# A helical minibinder against an archaeal PadR family regulator

The target, a DNA-binding transcriptional regulator of the PadR family from Archaea, presents a site with little hydrophobic surface and many charges. Its G41, Y44 and P45 form a small uncharged patch on a helix, bordered by histidines, arginines and acidic side chains. A binder has to cover this patch while giving partners to the polar groups that it screens from water.

Target sequence: MYDLTKFQRDILYVIAGQDEPHGLAIKDELEEYYENEIHHGRLYPNLDEVVDKGLVEKGKVDRRTNYYTITARGQRELEARREWEDQYVGELLSSTE

Starting binder, 63 residues: SEAEYTAIDLELLAEMIAWYKEYLYEYAGYPESEDYKIVKRSYNKKRREFRRLKKYYDKLVAQ

Folding the sequences together gives this model.
Amino acid sequence: MYDLTKFQRDILYVIAGQDEPHGLAIKDELEEYYENEIHHGRLYPNLDEVVDKGLVEKGKVDRRTNYYTITARGQRELEARREWEDQYVGELLSSTE
Amino acid sequence: SEAEYTAIDLELLAEMIAWYKEYLYEYAGYPESEDYKIVKRSYNKKRREFRRLKKYYDKLVAQ
Repeated sequence: MYDLTKFQRDILYVIAGQDEPHGLAIKDELEEYYENEIHHGRLYPNLDEVVDKGLVEKGKVDRRTNYYTITARGQRELEARREWEDQYVGELLSSTE
Repeated sequence: SEAEYTAIDLELLAEMIAWYKEYLYEYAGYPESEDYKIVKRSYNKKRREFRRLKKYYDKLVAQ
């Protein structure tokens, strides 16, 4: 996680939470979260970088469209991030009333 | 055909290159940002891929 940008980290969460999304589905989800438009030229290079790092696998739906899935390594990185977060906010947020 | 599929792949590469070029022009004021560096590397990589594939395509259509 420390070698990922904030944007790449958010990309990982979106892919993990969706069912084999294509790039447009990832873009739409992030735009909703950020409440702002995301440039295609920003998204796809960052997608390719997390793929190149082995965190996401890229497959083909057809010649024009790829789908993305989290890898076992990507899943472990997300698990490690959650454990790190819990060190600081775990007790605060585990208070379910 | 192989030539038709390669032409589609060239079109897709050209579209991506155009997106990256547009981003780089718009954000040229922030060349040290991490996103700018990432997009710049991808732009250069896609341009190299395009040149190699175009060379291959030209051979296919010359047969």

All structures and effects on binding described here are computed, and none has been measured.

In the starting design, binder helix 1 runs from the target loop bearing R63 and R64 to the target segment between H39 and P45. Binder helix 2 meets target T5, R42, P45, N46 and E49. Each mutant is made from the current lead, initially the starting design, and compared with it.

## The target loops and the helix beside H39

The first mutant, L12A/Y23M, alters binder L12, which rests against target R64, and binder Y23, which covers target H39, G41 and R42. Predicted affinity falls. A12 only grazes R64, while M23 keeps the tyrosine's partners. Binder E22 gains a hydrogen bond to H39, but binder D35 loses its contacts with target R42 and N46. Either the thinner packing or the disturbance of D35 could account for the decline, and the two replacements cannot be separated.

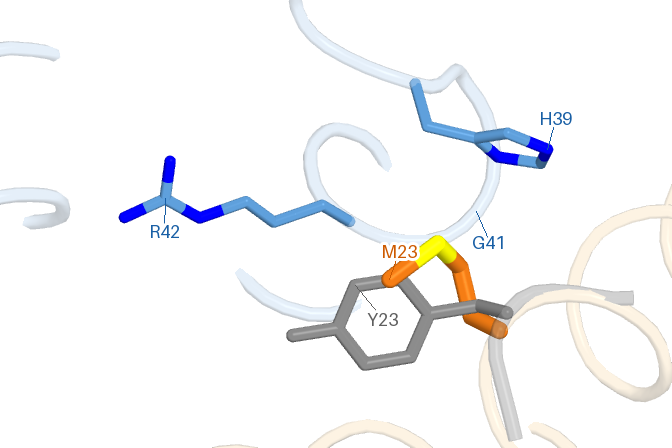
Y23M beside target H39, G41 and R42, with the old side chain in gray, the new one in orange and target residues in blue. Throughout, dashed lines are the polar contacts of just the one model drawn; the description keeps to bonds found in a majority of the models.

E22L puts a hydrophobic side chain in place of the binder glutamate lying against target H39. Predicted binding is essentially unchanged. Leucine also contacts H39, although binder Y20 loses touch with target Y44. The charge at position 22 appears dispensable.

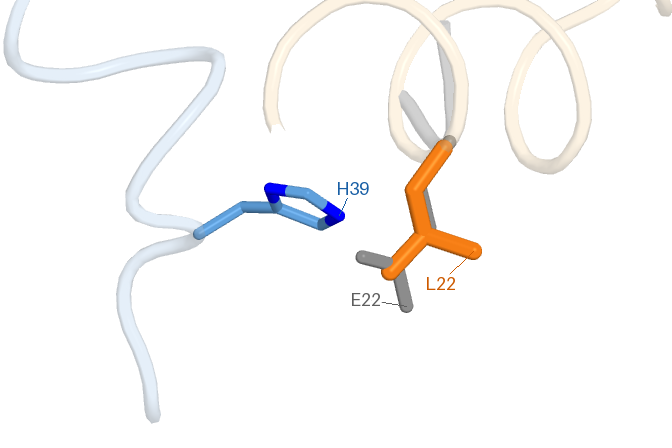
E22L next to target H39.

D35T replaces the binder aspartate that forms a salt bridge with target R42 and a hydrogen bond with target N46. The replacement is predicted to diminish binding sharply. Threonine still touches R42 but makes neither polar interaction, and binder I38 loses contact with N46. Simple contact with the arginine is probably a poor substitute for a carboxylate, which can both offset its charge and accept a hydrogen bond nearby.

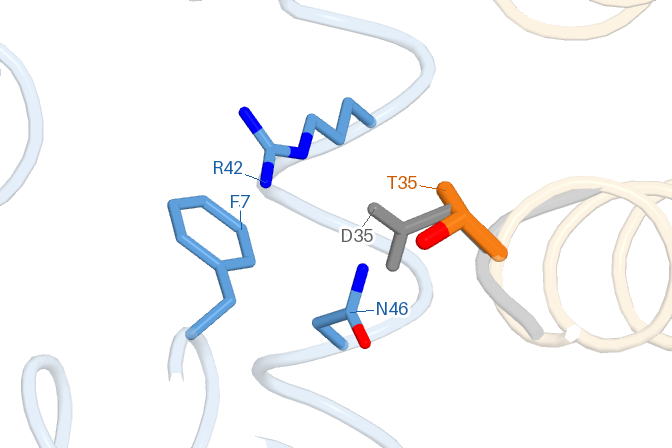
D35T with target F7, R42 and N46.

E22T places a short, branched, neutral residue at the binder's contact with target H39. This mutant performs on a par with the current lead in silico. T22 maintains the contact, and the salt bridge from binder E11 to target R64 disappears without evident cost, perhaps because water competes well with such ion pairs.

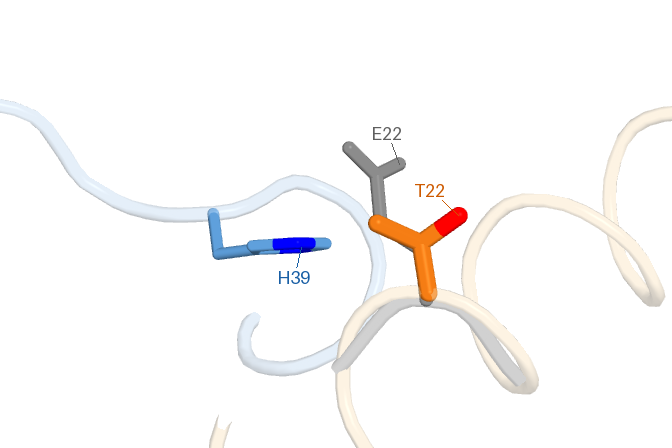
E22T next to target H39.

I38Y enlarges the binder isoleucine that sits among target P45, N46 and E49. It is predicted to destabilize the complex severely. No reliable binding geometry emerges, so new contacts cannot be assigned. A rigid aromatic ring may be too large for the space that isoleucine fills against the target helix.

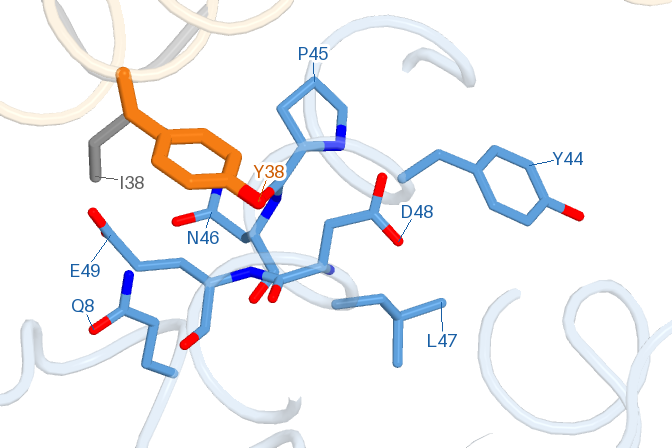
I38Y laid onto the earlier design's pose, with target residues including P45, N46 and E49.

E22D/E34Q shortens the binder side chain at target H39 and neutralizes the one touching target T5. Predicted affinity holds steady. Both contacts persist, and D22 adds a hydrogen bond to H39. A new hydrogen bond need not bring a net gain, since both partners may give up bonds to water to form it.

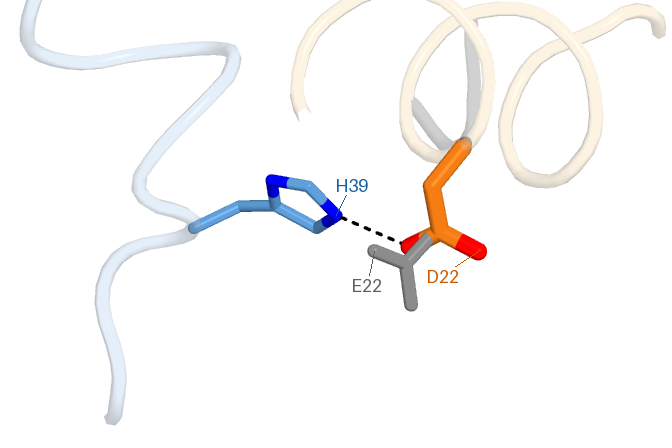
E22D next to target H39.

Y23D/I38L removes the binder ring covering target H39, G41 and R42, and shifts the branch point of the side chain against target P45, N46 and E49. The mutant underperforms by a wide margin in silico, and its placement on the target is uncertain. Exchanging a broad aromatic surface for a small charged group is a plausible cause, although the altered shape at binder position 38 may also contribute.

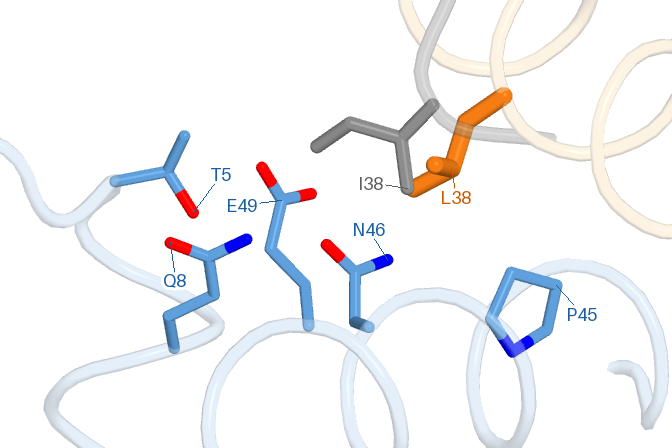
I38L with target T5, Q8, P45, N46 and E49.

Y5W enlarges the aromatic residue near the start of binder helix 1, which lies along target R63. The predicted stability of the complex stays about level. Tryptophan keeps that contact, binder E15 gains a salt bridge to target R64, and binder Y20 loses contact with target Y44. Either ring seems adequate beside the arginine. The starting design remains the current lead.

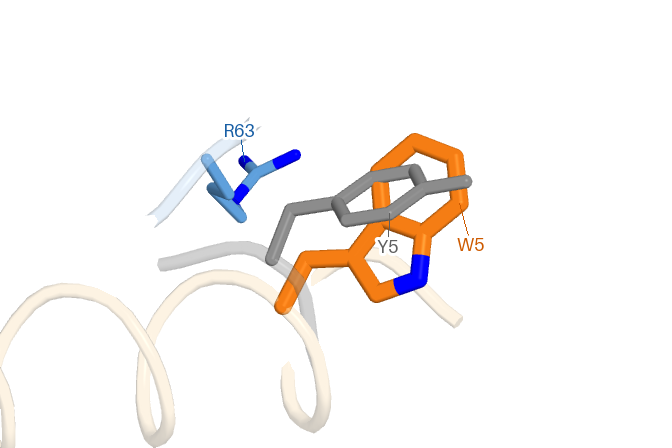
Y5W next to target R63.

## The patch around target P45

P31A/V39S changes a binder loop proline that has no persistent target contact, along with the helix 2 valine touching target P45. Predicted affinity falls steeply, and no dependable bound arrangement is found. Serine may place an unsatisfied hydroxyl against the nonpolar ring of P45, or losing the binder's proline may loosen the loop between its helices.

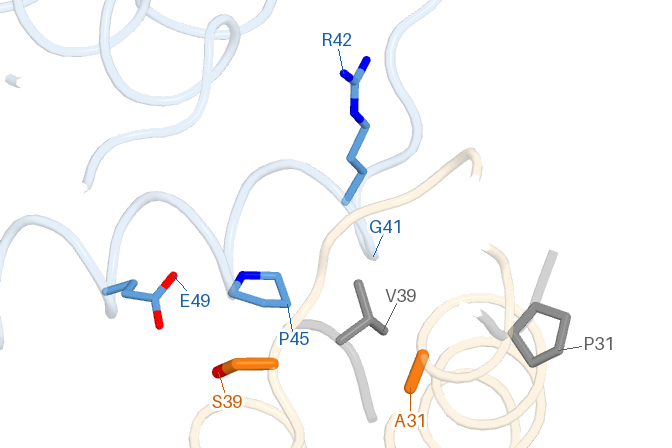
V39S and P31A laid onto the earlier design's pose, with target G41, R42, P45 and E49.

Y20M/I38N replaces binder Y20, which spans target G41, Y44 and P45, and binder I38, which contacts target P45, N46 and E49. The pair is predicted to diminish binding. M20 touches only P45, and binder M16 now meets Y44. N38 trades the isoleucine's packing for a hydrogen bond to E49, while binder D35 loses its hydrogen bond to N46. The new polar contact may not repay these losses, though neither replacement is tested alone.

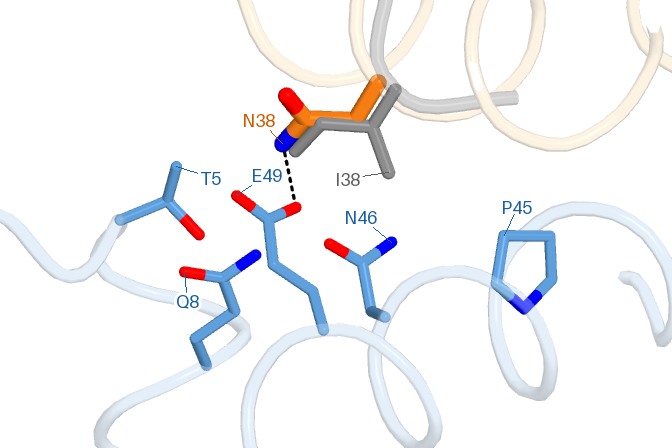
I38N with target T5, Q8, P45, N46 and E49.

Y20I exchanges the same binder tyrosine, over target G41, Y44 and P45, for a compact aliphatic residue. Predicted affinity rises, and this mutant becomes the current lead. I20 contacts only P45, while binder M16 settles against Y44 and binder K46 forms a salt bridge with target D48. The smaller side chain probably lets neighboring residues approach the target more closely. Because the M16 contact also appears in Y20M/I38N, suspicion for that earlier decline shifts toward I38N.

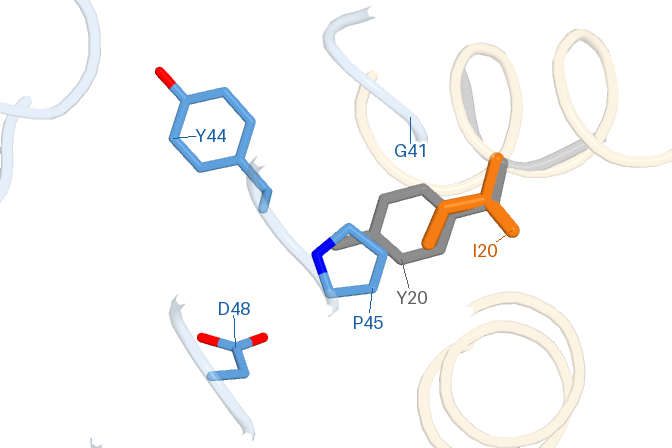
Y20I with target G41, Y44, P45 and D48.

I20K/R41K introduces lysines at binder I20, which touches target P45, and binder R41, which pairs with target E49. The combination is predicted to destabilize the complex greatly, leaving the binder without a well-defined position. R41K preserves charge, so an ammonium group on the uncharged patch is the likelier problem. However, lysine may also fail to reproduce the hydrogen-bonding geometry of arginine.

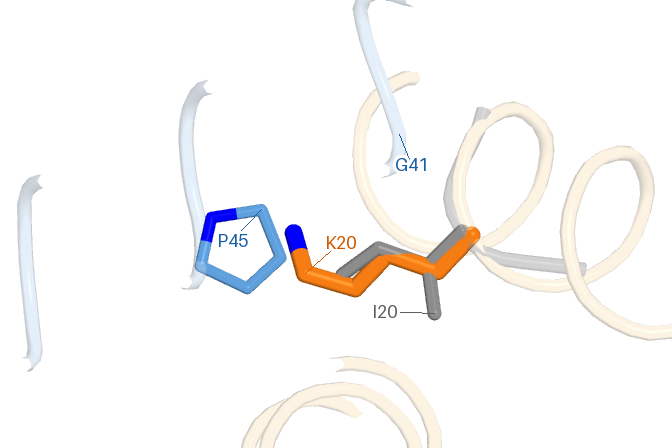
I20K with target G41 and P45.

## Target R42 and the surrounding surface

L12W/D35Y places large aromatic residues at the binder's contact with target R64 and at its salt bridge with target R42. The mutant underperforms severely in silico, and its contacts cannot be reliably described. Loss of the carboxylate would be consistent with D35T, although added bulk at either position could also interfere.

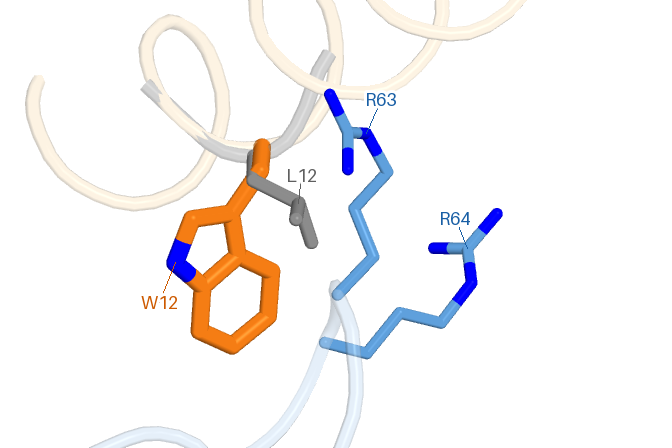
L12W laid onto the earlier design's pose, beside target R63 and R64.

D35Y/S42R again replaces the binder aspartate paired with target R42, this time with the small binder serine that touches target P45. Predicted affinity falls a long way, and no trustworthy model of the complex results. The shared D35Y is a likely contributor in both mutants, but a long, charged arginine may also crowd the proline.

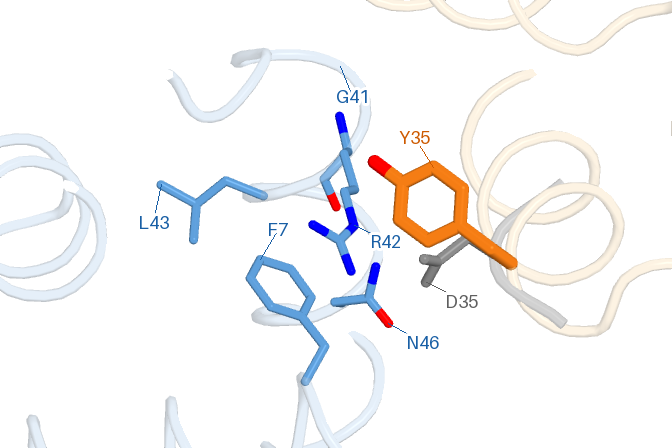
D35Y laid onto the earlier design's pose, with target residues including F7, R42 and N46.

E34D shortens the binder glutamate next to target T5. It is predicted to leave binding much as it is. Aspartate still reaches T5, as glutamine does in E22D/E34Q, suggesting that this contact depends little on length or charge.

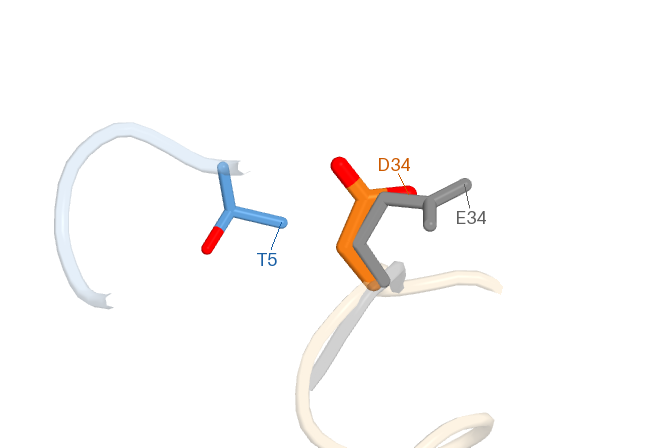
E34D next to target T5.

G29S adds a side chain to a binder loop glycine with no consistent target contact. The mutant roughly matches the current lead in silico. Serine likewise finds no lasting partner on the target, and the loop apparently accommodates it.

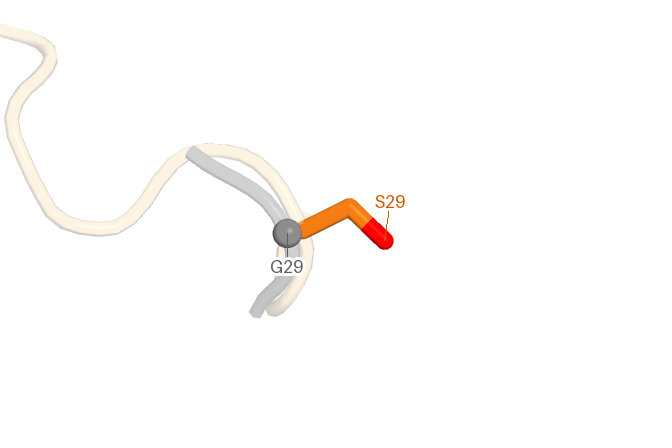
G29S in the binder, with no target residue near enough to be drawn.

D35N/K45E neutralizes the binder's partner for target R42 and reverses the charge of binder K45, which forms a salt bridge with target D52 in the current lead. Together they are predicted to diminish binding drastically. N35 hydrogen-bonds to R42, E45 makes no stable target contact, and binder I38 loses contact with target N46 and E49. Asparagine is close to aspartate in shape, so the result points to electrostatics, without showing which lost salt bridge matters more.

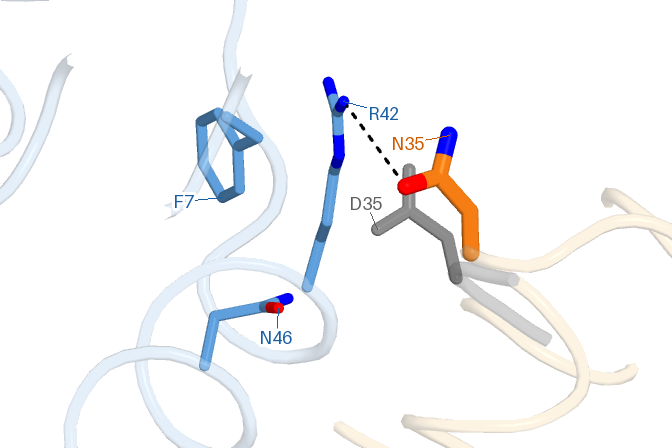
D35N with target F7, R42 and N46.

E15Q/V39A neutralizes a binder helix 1 glutamate that lacks a regular target partner and trims the binder valine against target P45. The pair is predicted to boost binding and is carried forward with Y20I in the current lead. Q15 still has no steady partner, and A39 only brushes target G41 and P45, so the contacts do not explain the gain. Alanine may ease crowding or favor the helix without the hydroxyl introduced in P31A/V39S, but removing the charge at position 15 could also be responsible.

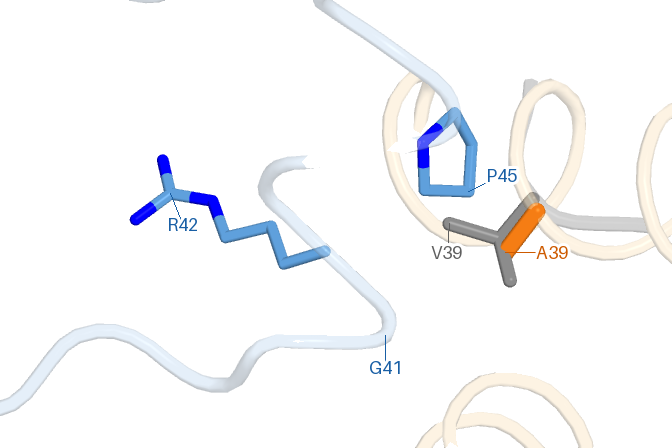
V39A with target G41, R42 and P45.

Y23R substitutes a flexible cation for the binder ring lying across target H39, G41 and R42. Predicted affinity falls sharply, and the binding geometry becomes uncertain. Lost aromatic packing and repulsion from R42 are both plausible causes. The first would also fit the declines of the mutants containing Y23M and Y23D.

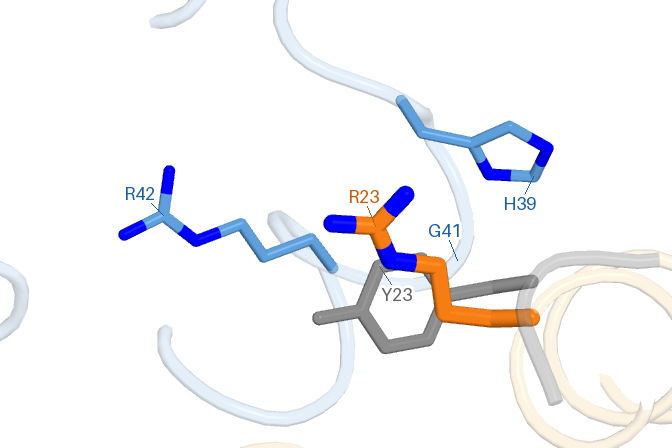
Y23R with target H39, G41 and R42.

## The interface as a whole

The best design is E15Q/Y20I/V39A, which far outperforms the starting binder in silico and has a confidently predicted interface.

Final sequence: SEAEYTAIDLELLAQMIAWIKEYLYEYAGYPESEDYKIAKRSYNKKRREFRRLKKYYDKLVAQ

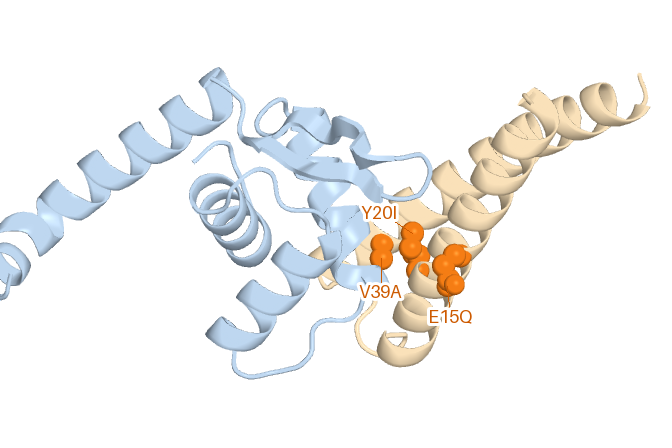
The final complex, with the target in pale blue, the binder in pale orange and the side chains that differ from the start as orange spheres.

The predictions favor compact nonpolar side chains around target P45, with isoleucine at binder positions 20 and 38, and small residues nearby, namely alanine at 39 and serine at 42. Of the retained replacements, only Y20I shows a predicted benefit on its own. Binder M16 and W19 cover target Y44, and tyrosine is the preferred residue among those tried at binder position 23, over target H39, G41 and R42.

Among the polar contacts, the best supported is the pairing of binder D35 with target R42 and N46. Binder R41, K45 and K46 complement target E49, D52 and D48, respectively, although their individual contributions are not isolated. Binder Y5, I8, D9, E11 and L12 supply packing and negative charge to target R63 and R64. Binder positions 5, 22, 29 and 34 tolerate the replacements tried without predicted gain.

The predictions disfavor removing the carboxylate at binder position 35, placing a bulky ring at 38, or putting a charge at 23. Less directly, the double mutants argue against polar or charged side chains at binder positions 20, 38 and 39, where the binder meets the target's proline.